User: The target is the bacterial [ribosomal protein uS5]-alanine N-acetyltransferase.

Target sequence: MDTMPTINISRGVITVLTPDQASLVYQYYLANRDHLAPWEPKRDVAFHSLSGWQERLTNSFELFQQGIMLPLVVLNQQKSEMIACCNFSNIVRGVFQACHLGYSVDIRYQGMGLMHEALSCSISYLFEQLDLHRIMANYLPNNLRSEALLKKLGFQKEGYAKSYLKINGQWQDHILTALVNPKH

Starting minibinder: SRATREEALELAAAAFAERGISPNVLMAIFRFGRGGEIREIRVIFADGRRYLIEIDDPDARKPEEIRIREL

Folding the sequences together gives this model.
Amino acid sequence: MDTMPTINISRGVITVLTPDQASLVYQYYLANRDHLAPWEPKRDVAFHSLSGWQERLTNSFELFQQGIMLPLVVLNQQKSEMIACCNFSNIVRGVFQACHLGYSVDIRYQGMGLMHEALSCSISYLFEQLDLHRIMANYLPNNLRSEALLKKLGFQKEGYAKSYLKINGQWQDHILTALVNPKH
Amino acid sequence: SRATREEALELAAAAFAERGISPNVLMAIFRFGRGGEIREIRVIFADGRRYLIEIDDPDARKPEEIRIREL
Repeated sequence: MDTMPTINISRGVITVLTPDQASLVYQYYLANRDHLAPWEPKRDVAFHSLSGWQERLTNSFELFQQGIMLPLVVLNQQKSEMIACCNFSNIVRGVFQACHLGYSVDIRYQGMGLMHEALSCSISYLFEQLDLHRIMANYLPNNLRSEALLKKLGFQKEGYAKSYLKINGQWQDHILTALVNPKH
Repeated sequence: SRATREEALELAAAAFAERGISPNVLMAIFRFGRGGEIREIRVIFADGRRYLIEIDDPDARKPEEIRIREL
């Protein structure tokens, strides 16, 4: 991808981080380790190191440049902290024209509408500016926050995947949902 | 050295001001050239107005050195 967005929202800005901004991501995952752990893959020691995030951010930025990933984050208004992420991955063009969505939010910003606003704006960018047709989002059956949020965003259930991902050390089922571009 | 996104937005703000355009930016979309230099900025204002900023010379640092057109 040769383009990069900056989108102003009520509590901050949606953007793509460059590899020199690794400290923002490192601090986000360190500060949010406990509340995110049940919903994410088990993390090794390198995941919670600055040098580990320098490598990870370099790799994700290369995937972004290839057009395979759009790793959006939300920075606070001062751009001093990362407060959410909206990761769009496995972007495939052509007859598929779709991607997968993963997201998380800083514990201090839960229940404040931040994630809904950030995803609404990010999804609009993918549909209107990148011309994607479909976005898939999958969630653990007991993740009631994600269920409510995806429903509010207009995602529709499409299936149930047994033993879909290894989350918090265990292979877990996921509910499969998708959102289709309304202008297509 | 290549201009940062923030430096490019500051240049764009100066160029809008010089042309009597009062910006309320909702979104900026940067397009990069092969060398990683910023070539274009598509700016969308909160009121729906849209502008294309074209930076033909990557060393441009003055508002008169960039082009602005309404989309």

Reply: Every structure and outcome here reflects how a prediction model sees the interface, and none comes from an experiment.

User: The binder's Arg42, on its second strand, hydrogen-bonds to the target's Gln129. What does Arg42→Thr do?

Reply: The mutant ranks about level with the start, which is kept. The shorter threonine makes no lasting contact with the target, so that hydrogen bond seems dispensable.

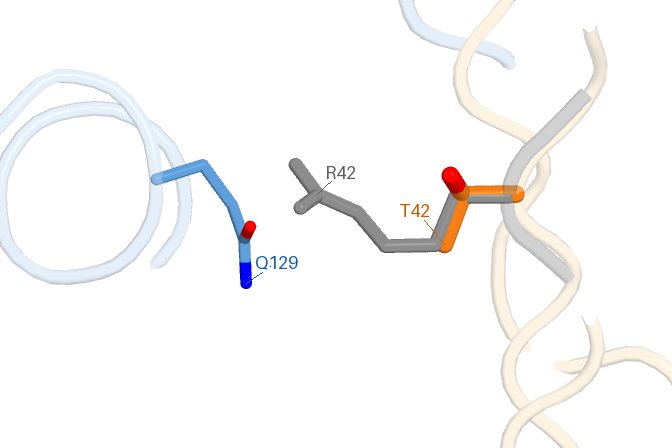
Arg42→Thr beside the target's Gln129, with the old side chain gray, the new one orange and target residues blue. Dashes in these pictures mark polar contacts in a single prediction; only those that persist from model to model count as bonds in the text.

User: On the binder's first strand, Phe32 pairs backbones with the target's Asp2 and rests against its Met4. What about Phe32→Met?

Reply: The calculation has no real preference, so Phe32 stays. Methionine keeps both contacts, suggesting that a flexible nonpolar chain can replace the ring.

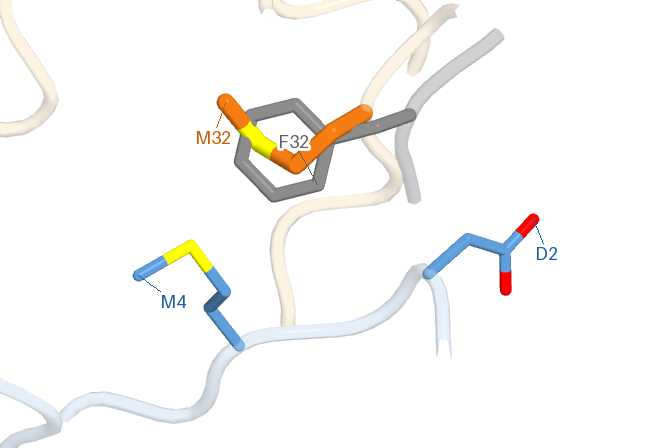
Phe32→Met with the target's Asp2 and Met4.

User: Arg5, in the binder's first helix, lies against the target's Met4 and hydrogen-bonds to its Thr15 and the backbone of its Val16. And Arg5→Gln?

Reply: It is predicted to bind far worse and is dropped. The model cannot place this mutant reliably. Glutamine probably lacks the reach and the array of hydrogen-bond donors to serve all three partners.

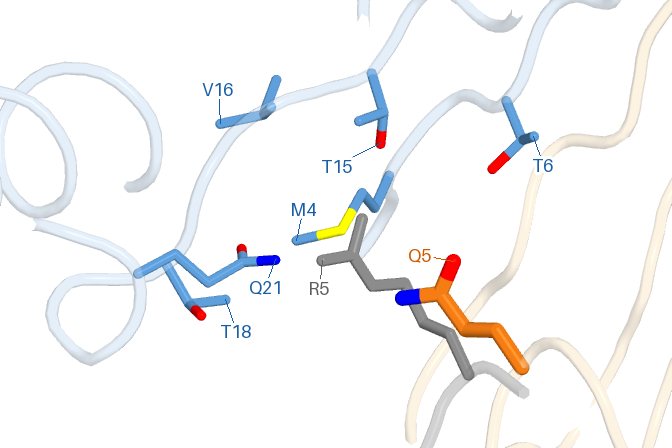
Arg5→Gln near the target's Met4, Thr15 and Val16.

User: On the first strand, Ile29 nestles against the target's Thr3, Tyr125 and Gln129, while Phe30 pairs backbones with the target's Met4. How do Ile29→Gln and Phe30→Asn fare together?

Reply: The pair is strongly disfavored by the calculation and is discarded. No dependable binding arrangement emerges. Making both side chains polar may remove surface that is usefully buried, though neither mutation can be singled out.

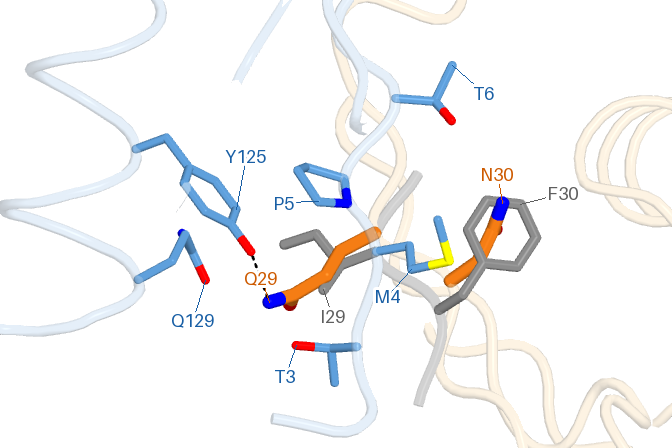
Ile29→Gln and Phe30→Asn with the target's Thr3, Met4, Tyr125 and Gln129.

User: Suppose Ile29→His, at that same spot, comes with Glu6→Gln, whose helical glutamate only grazes the target's Lys79.

Reply: That mutant ranks far lower, so the starting design stands. Its position on the target is uncertain. A polar ring may fit poorly where isoleucine sat, but the lost charge at the binder's position 6 could also matter.

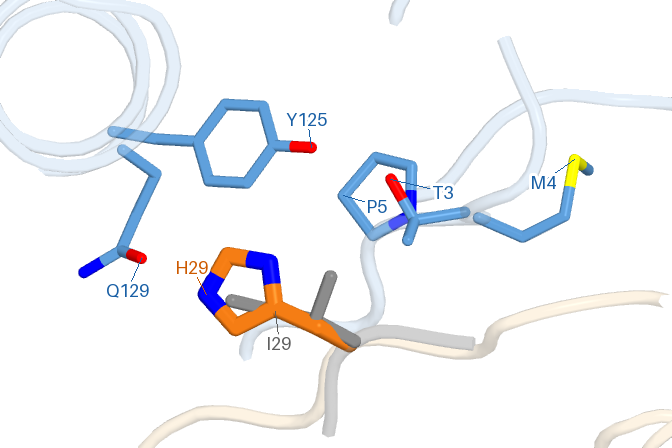
Ile29→His near the target's Thr3, Tyr125 and Gln129.

User: What about Glu6→Asp, by the same Lys79, with Ala46→Arg, in a binder loop that has no regular contact with the target?

Reply: This mutant is predicted to bind better and becomes the best design so far. Asp6 forms a salt bridge with the target's Lys79, and Arg46 hydrogen-bonds to the backbone of the target's Asn8. The shorter acid may hold its charge in a better place, while arginine spans a gap that alanine cannot. Either or both could account for the gain.

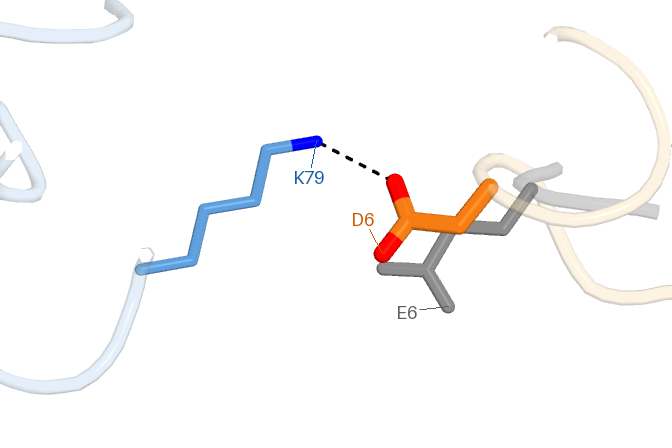
Glu6→Asp with the target's Lys79.

User: In that design, the first strand's Met27 leans on the target's Ile7 and Tyr125, and Arg42 still bonds to Gln129. What happens with Met27→Ser and Arg42→Gly?

Reply: By the model, binding is far less likely, and neither is kept. The mutant has no trustworthy placement. Serine would give up nonpolar packing, and glycine could loosen the second strand. Threonine was tolerated at 42, which casts suspicion on Met27→Ser without clearing glycine.

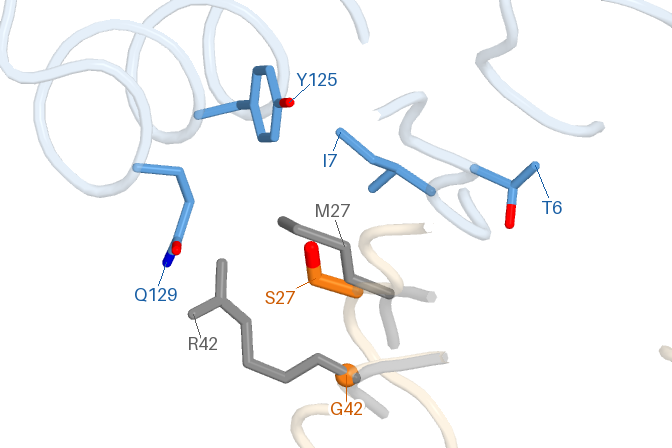
Met27→Ser and Arg42→Gly laid onto the earlier design's pose, with the target's Ile7, Tyr125 and Gln129.

User: The binder's Ala28 pairs backbones with the target's Thr6. How does Ala28→Lys compare?

Reply: It ranks far worse, so alanine stays. The model finds no convincing way to dock it. Backbone bonds need no particular side chain, but a long, charged one might crowd the paired strands or disturb the binder's fold.

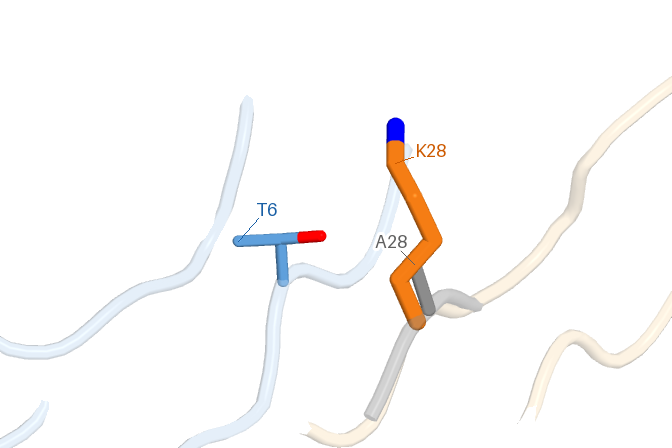
Ala28→Lys beside the target's Thr6.

User: Asp59 sits in a binder loop without a stable target contact. What comes of Asp59→Asn?

Reply: The ranking is essentially unchanged, and Asp59 remains. Asparagine does not engage the target either, so this charge appears unimportant to the interface.

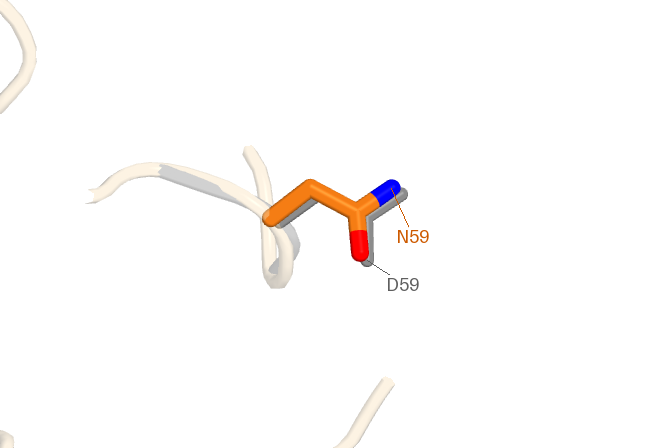
Asp59→Asn, with no target residue close enough to draw.

User: Arg31, on the first strand, lies against the target's Thr3. And Arg31→Gln?

Reply: It is predicted to bind about as well and is not adopted. Glutamine touches Thr3 too, so the contact apparently needs no positive charge.

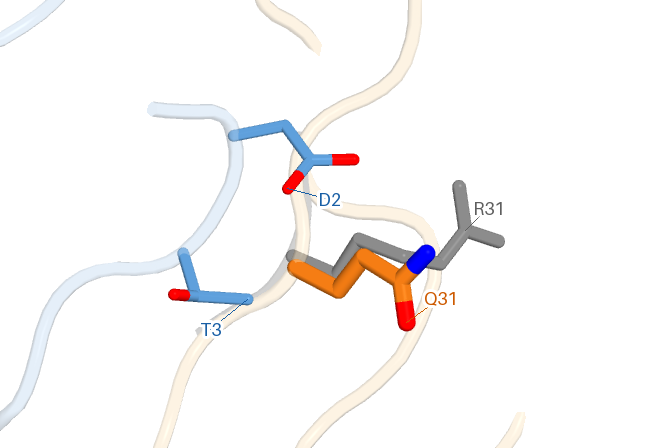
Arg31→Gln with the target's Asp2 and Thr3.

User: Leu26, on the same strand, pairs backbones with the target's Asn8. What does Leu26→His do?

Reply: The calculation favors it, and His26 joins Asp6 and Arg46 in the best design so far. Histidine keeps the same backbone pairing and adds no contact, so the contacts leave the gain unexplained.

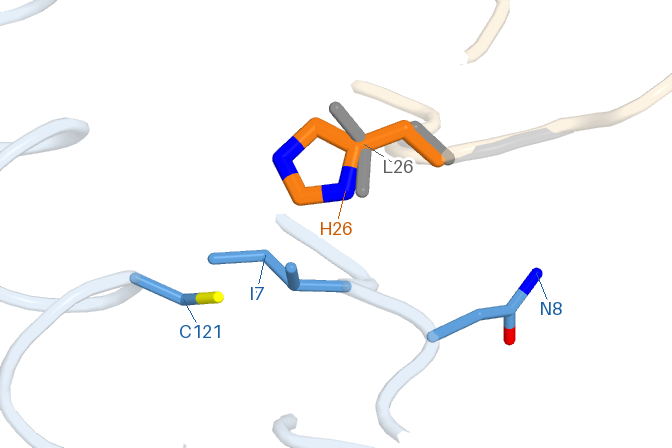
Leu26→His with the target's Ile7, Asn8 and Cys121.

User: Back to Phe30, paired with the target's Met4, and Arg31, against its Thr3. What about Phe30→Trp with Arg31→Thr?

Reply: The mutant ranks lower and is set aside. Trp30 keeps the pairing and adds a hydrogen bond to the target's Thr6, while Thr31 only brushes its Asp2 and Thr3. Meanwhile, the binder's Arg5 loses its contacts with Met4 and the Val16 backbone. The bulkier ring may displace that arginine, though the two mutations cannot be separated.

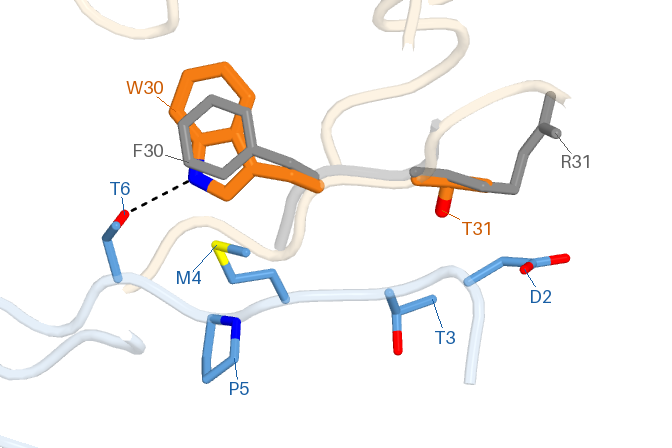
Phe30→Trp and Arg31→Thr along the target's Asp2 to Thr6.

User: And His26→Tyr with Phe30→Tyr, where the old residues pair backbones with the target's Asn8 and Met4?

Reply: Binding is about equally likely by the model, so His26 and Phe30 stay. Both pairings persist, Tyr26 settles against the target's Ile7 and Cys121, and Tyr30 against its Thr6. There seems to be room for both rings, but the extra contact brings no net gain.

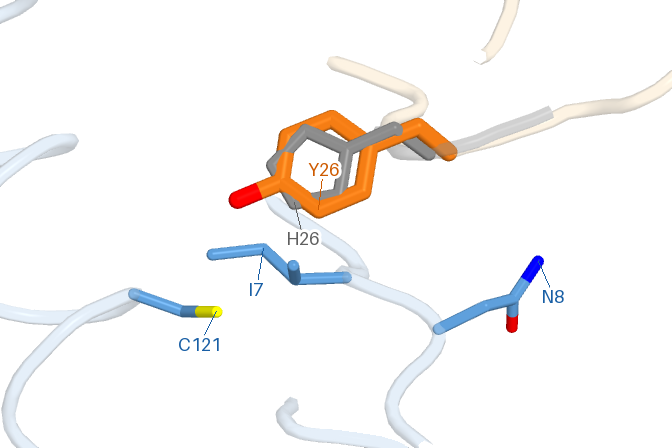
His26→Tyr with the target's Ile7, Asn8 and Cys121.

User: Arg5 engages the target's Met4, Thr15 and Val16, and the backbone of Val25, in a binder loop, hydrogen-bonds to the target's Asn8. How do Arg5→Ala and Val25→Pro fare?

Reply: They are predicted to bind far worse and are not carried forward. Ala5 loses its hold on the target, while Pro25 keeps the Asn8 bond. His26 gains a hydrogen bond to the Asn8 backbone and Phe30 meets the target's Thr6, without making up the loss. Given the glutamine result, losing Arg5 is the likelier cause, although proline may contribute.

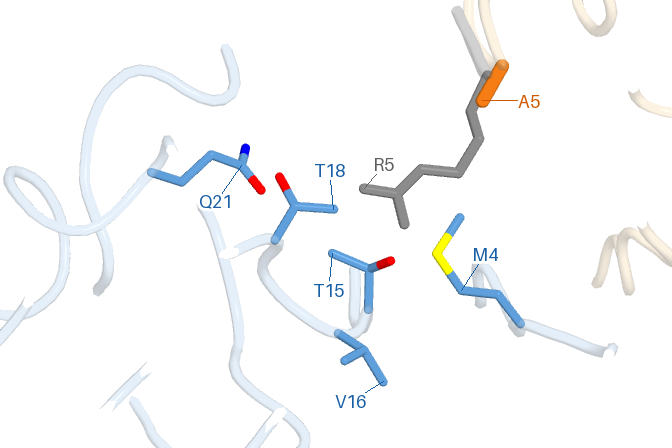
Arg5→Ala near the target's Met4, Thr15 and Val16.

User: What about Ile29→Asn alone, where isoleucine contacts the target's Thr3, Tyr125 and Gln129?

Reply: It is heavily disfavored by the calculation, so Ile29 stays. Asparagine only skims the target's Thr3, Met4, Pro5 and Tyr125. This spot probably needs nonpolar bulk, which also fits the paired mutants carrying glutamine or histidine here.

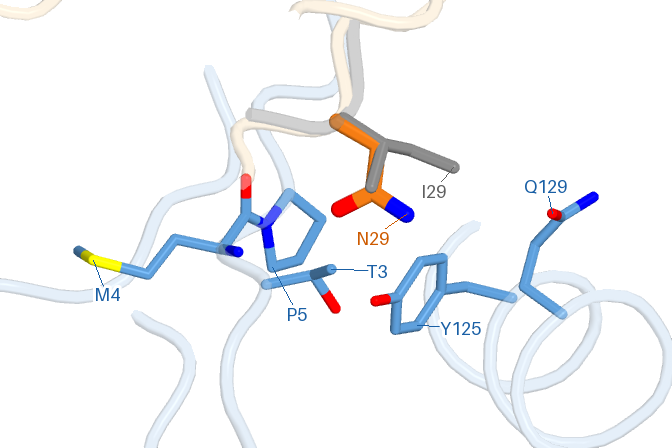
Ile29→Asn with the target's Thr3, Met4, Pro5, Tyr125 and Gln129.

User: Which design is best overall, and what does this target want?

Reply: The best carries Glu6→Asp, Ala46→Arg and Leu26→His. It ranks far higher than the start, with a confidently predicted interface.

Final sequence: SRATRDEALELAAAAFAERGISPNVHMAIFRFGRGGEIREIRVIFRDGRRYLIEIDDPDARKPEEIRIREL

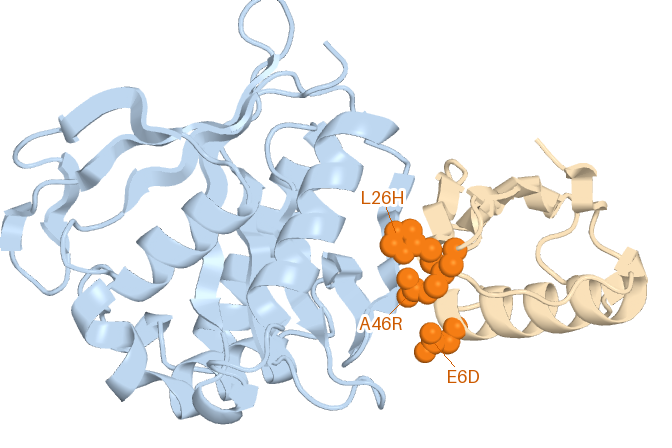
The final complex, with the target pale blue, the binder pale orange and the side chains that differ from the start as orange spheres.

The predictions favor a binder strand whose positions 26, 28, 30 and 32 pair backbones with the target's Asn8, Thr6, Met4 and Asp2. Along it, they favor nonpolar Ile29 against the target's Thr3 and Tyr125, small Ala28, histidine over leucine at 26, and probably nonpolar Met27 against the target's Ile7 and Tyr125. Beyond the strand, they favor Arg5 reaching the target's Met4, Thr15 and Val16, and, as a pair, Asp6 facing its Lys79 and Arg46 reaching its Asn8 backbone.

Binder positions 31, 32, 42 and 59 each tolerate at least one substitution. By the model, the things to avoid are shortening Arg5, making position 29 polar, putting lysine at 28, and adding contacts at the expense of those Arg5 makes.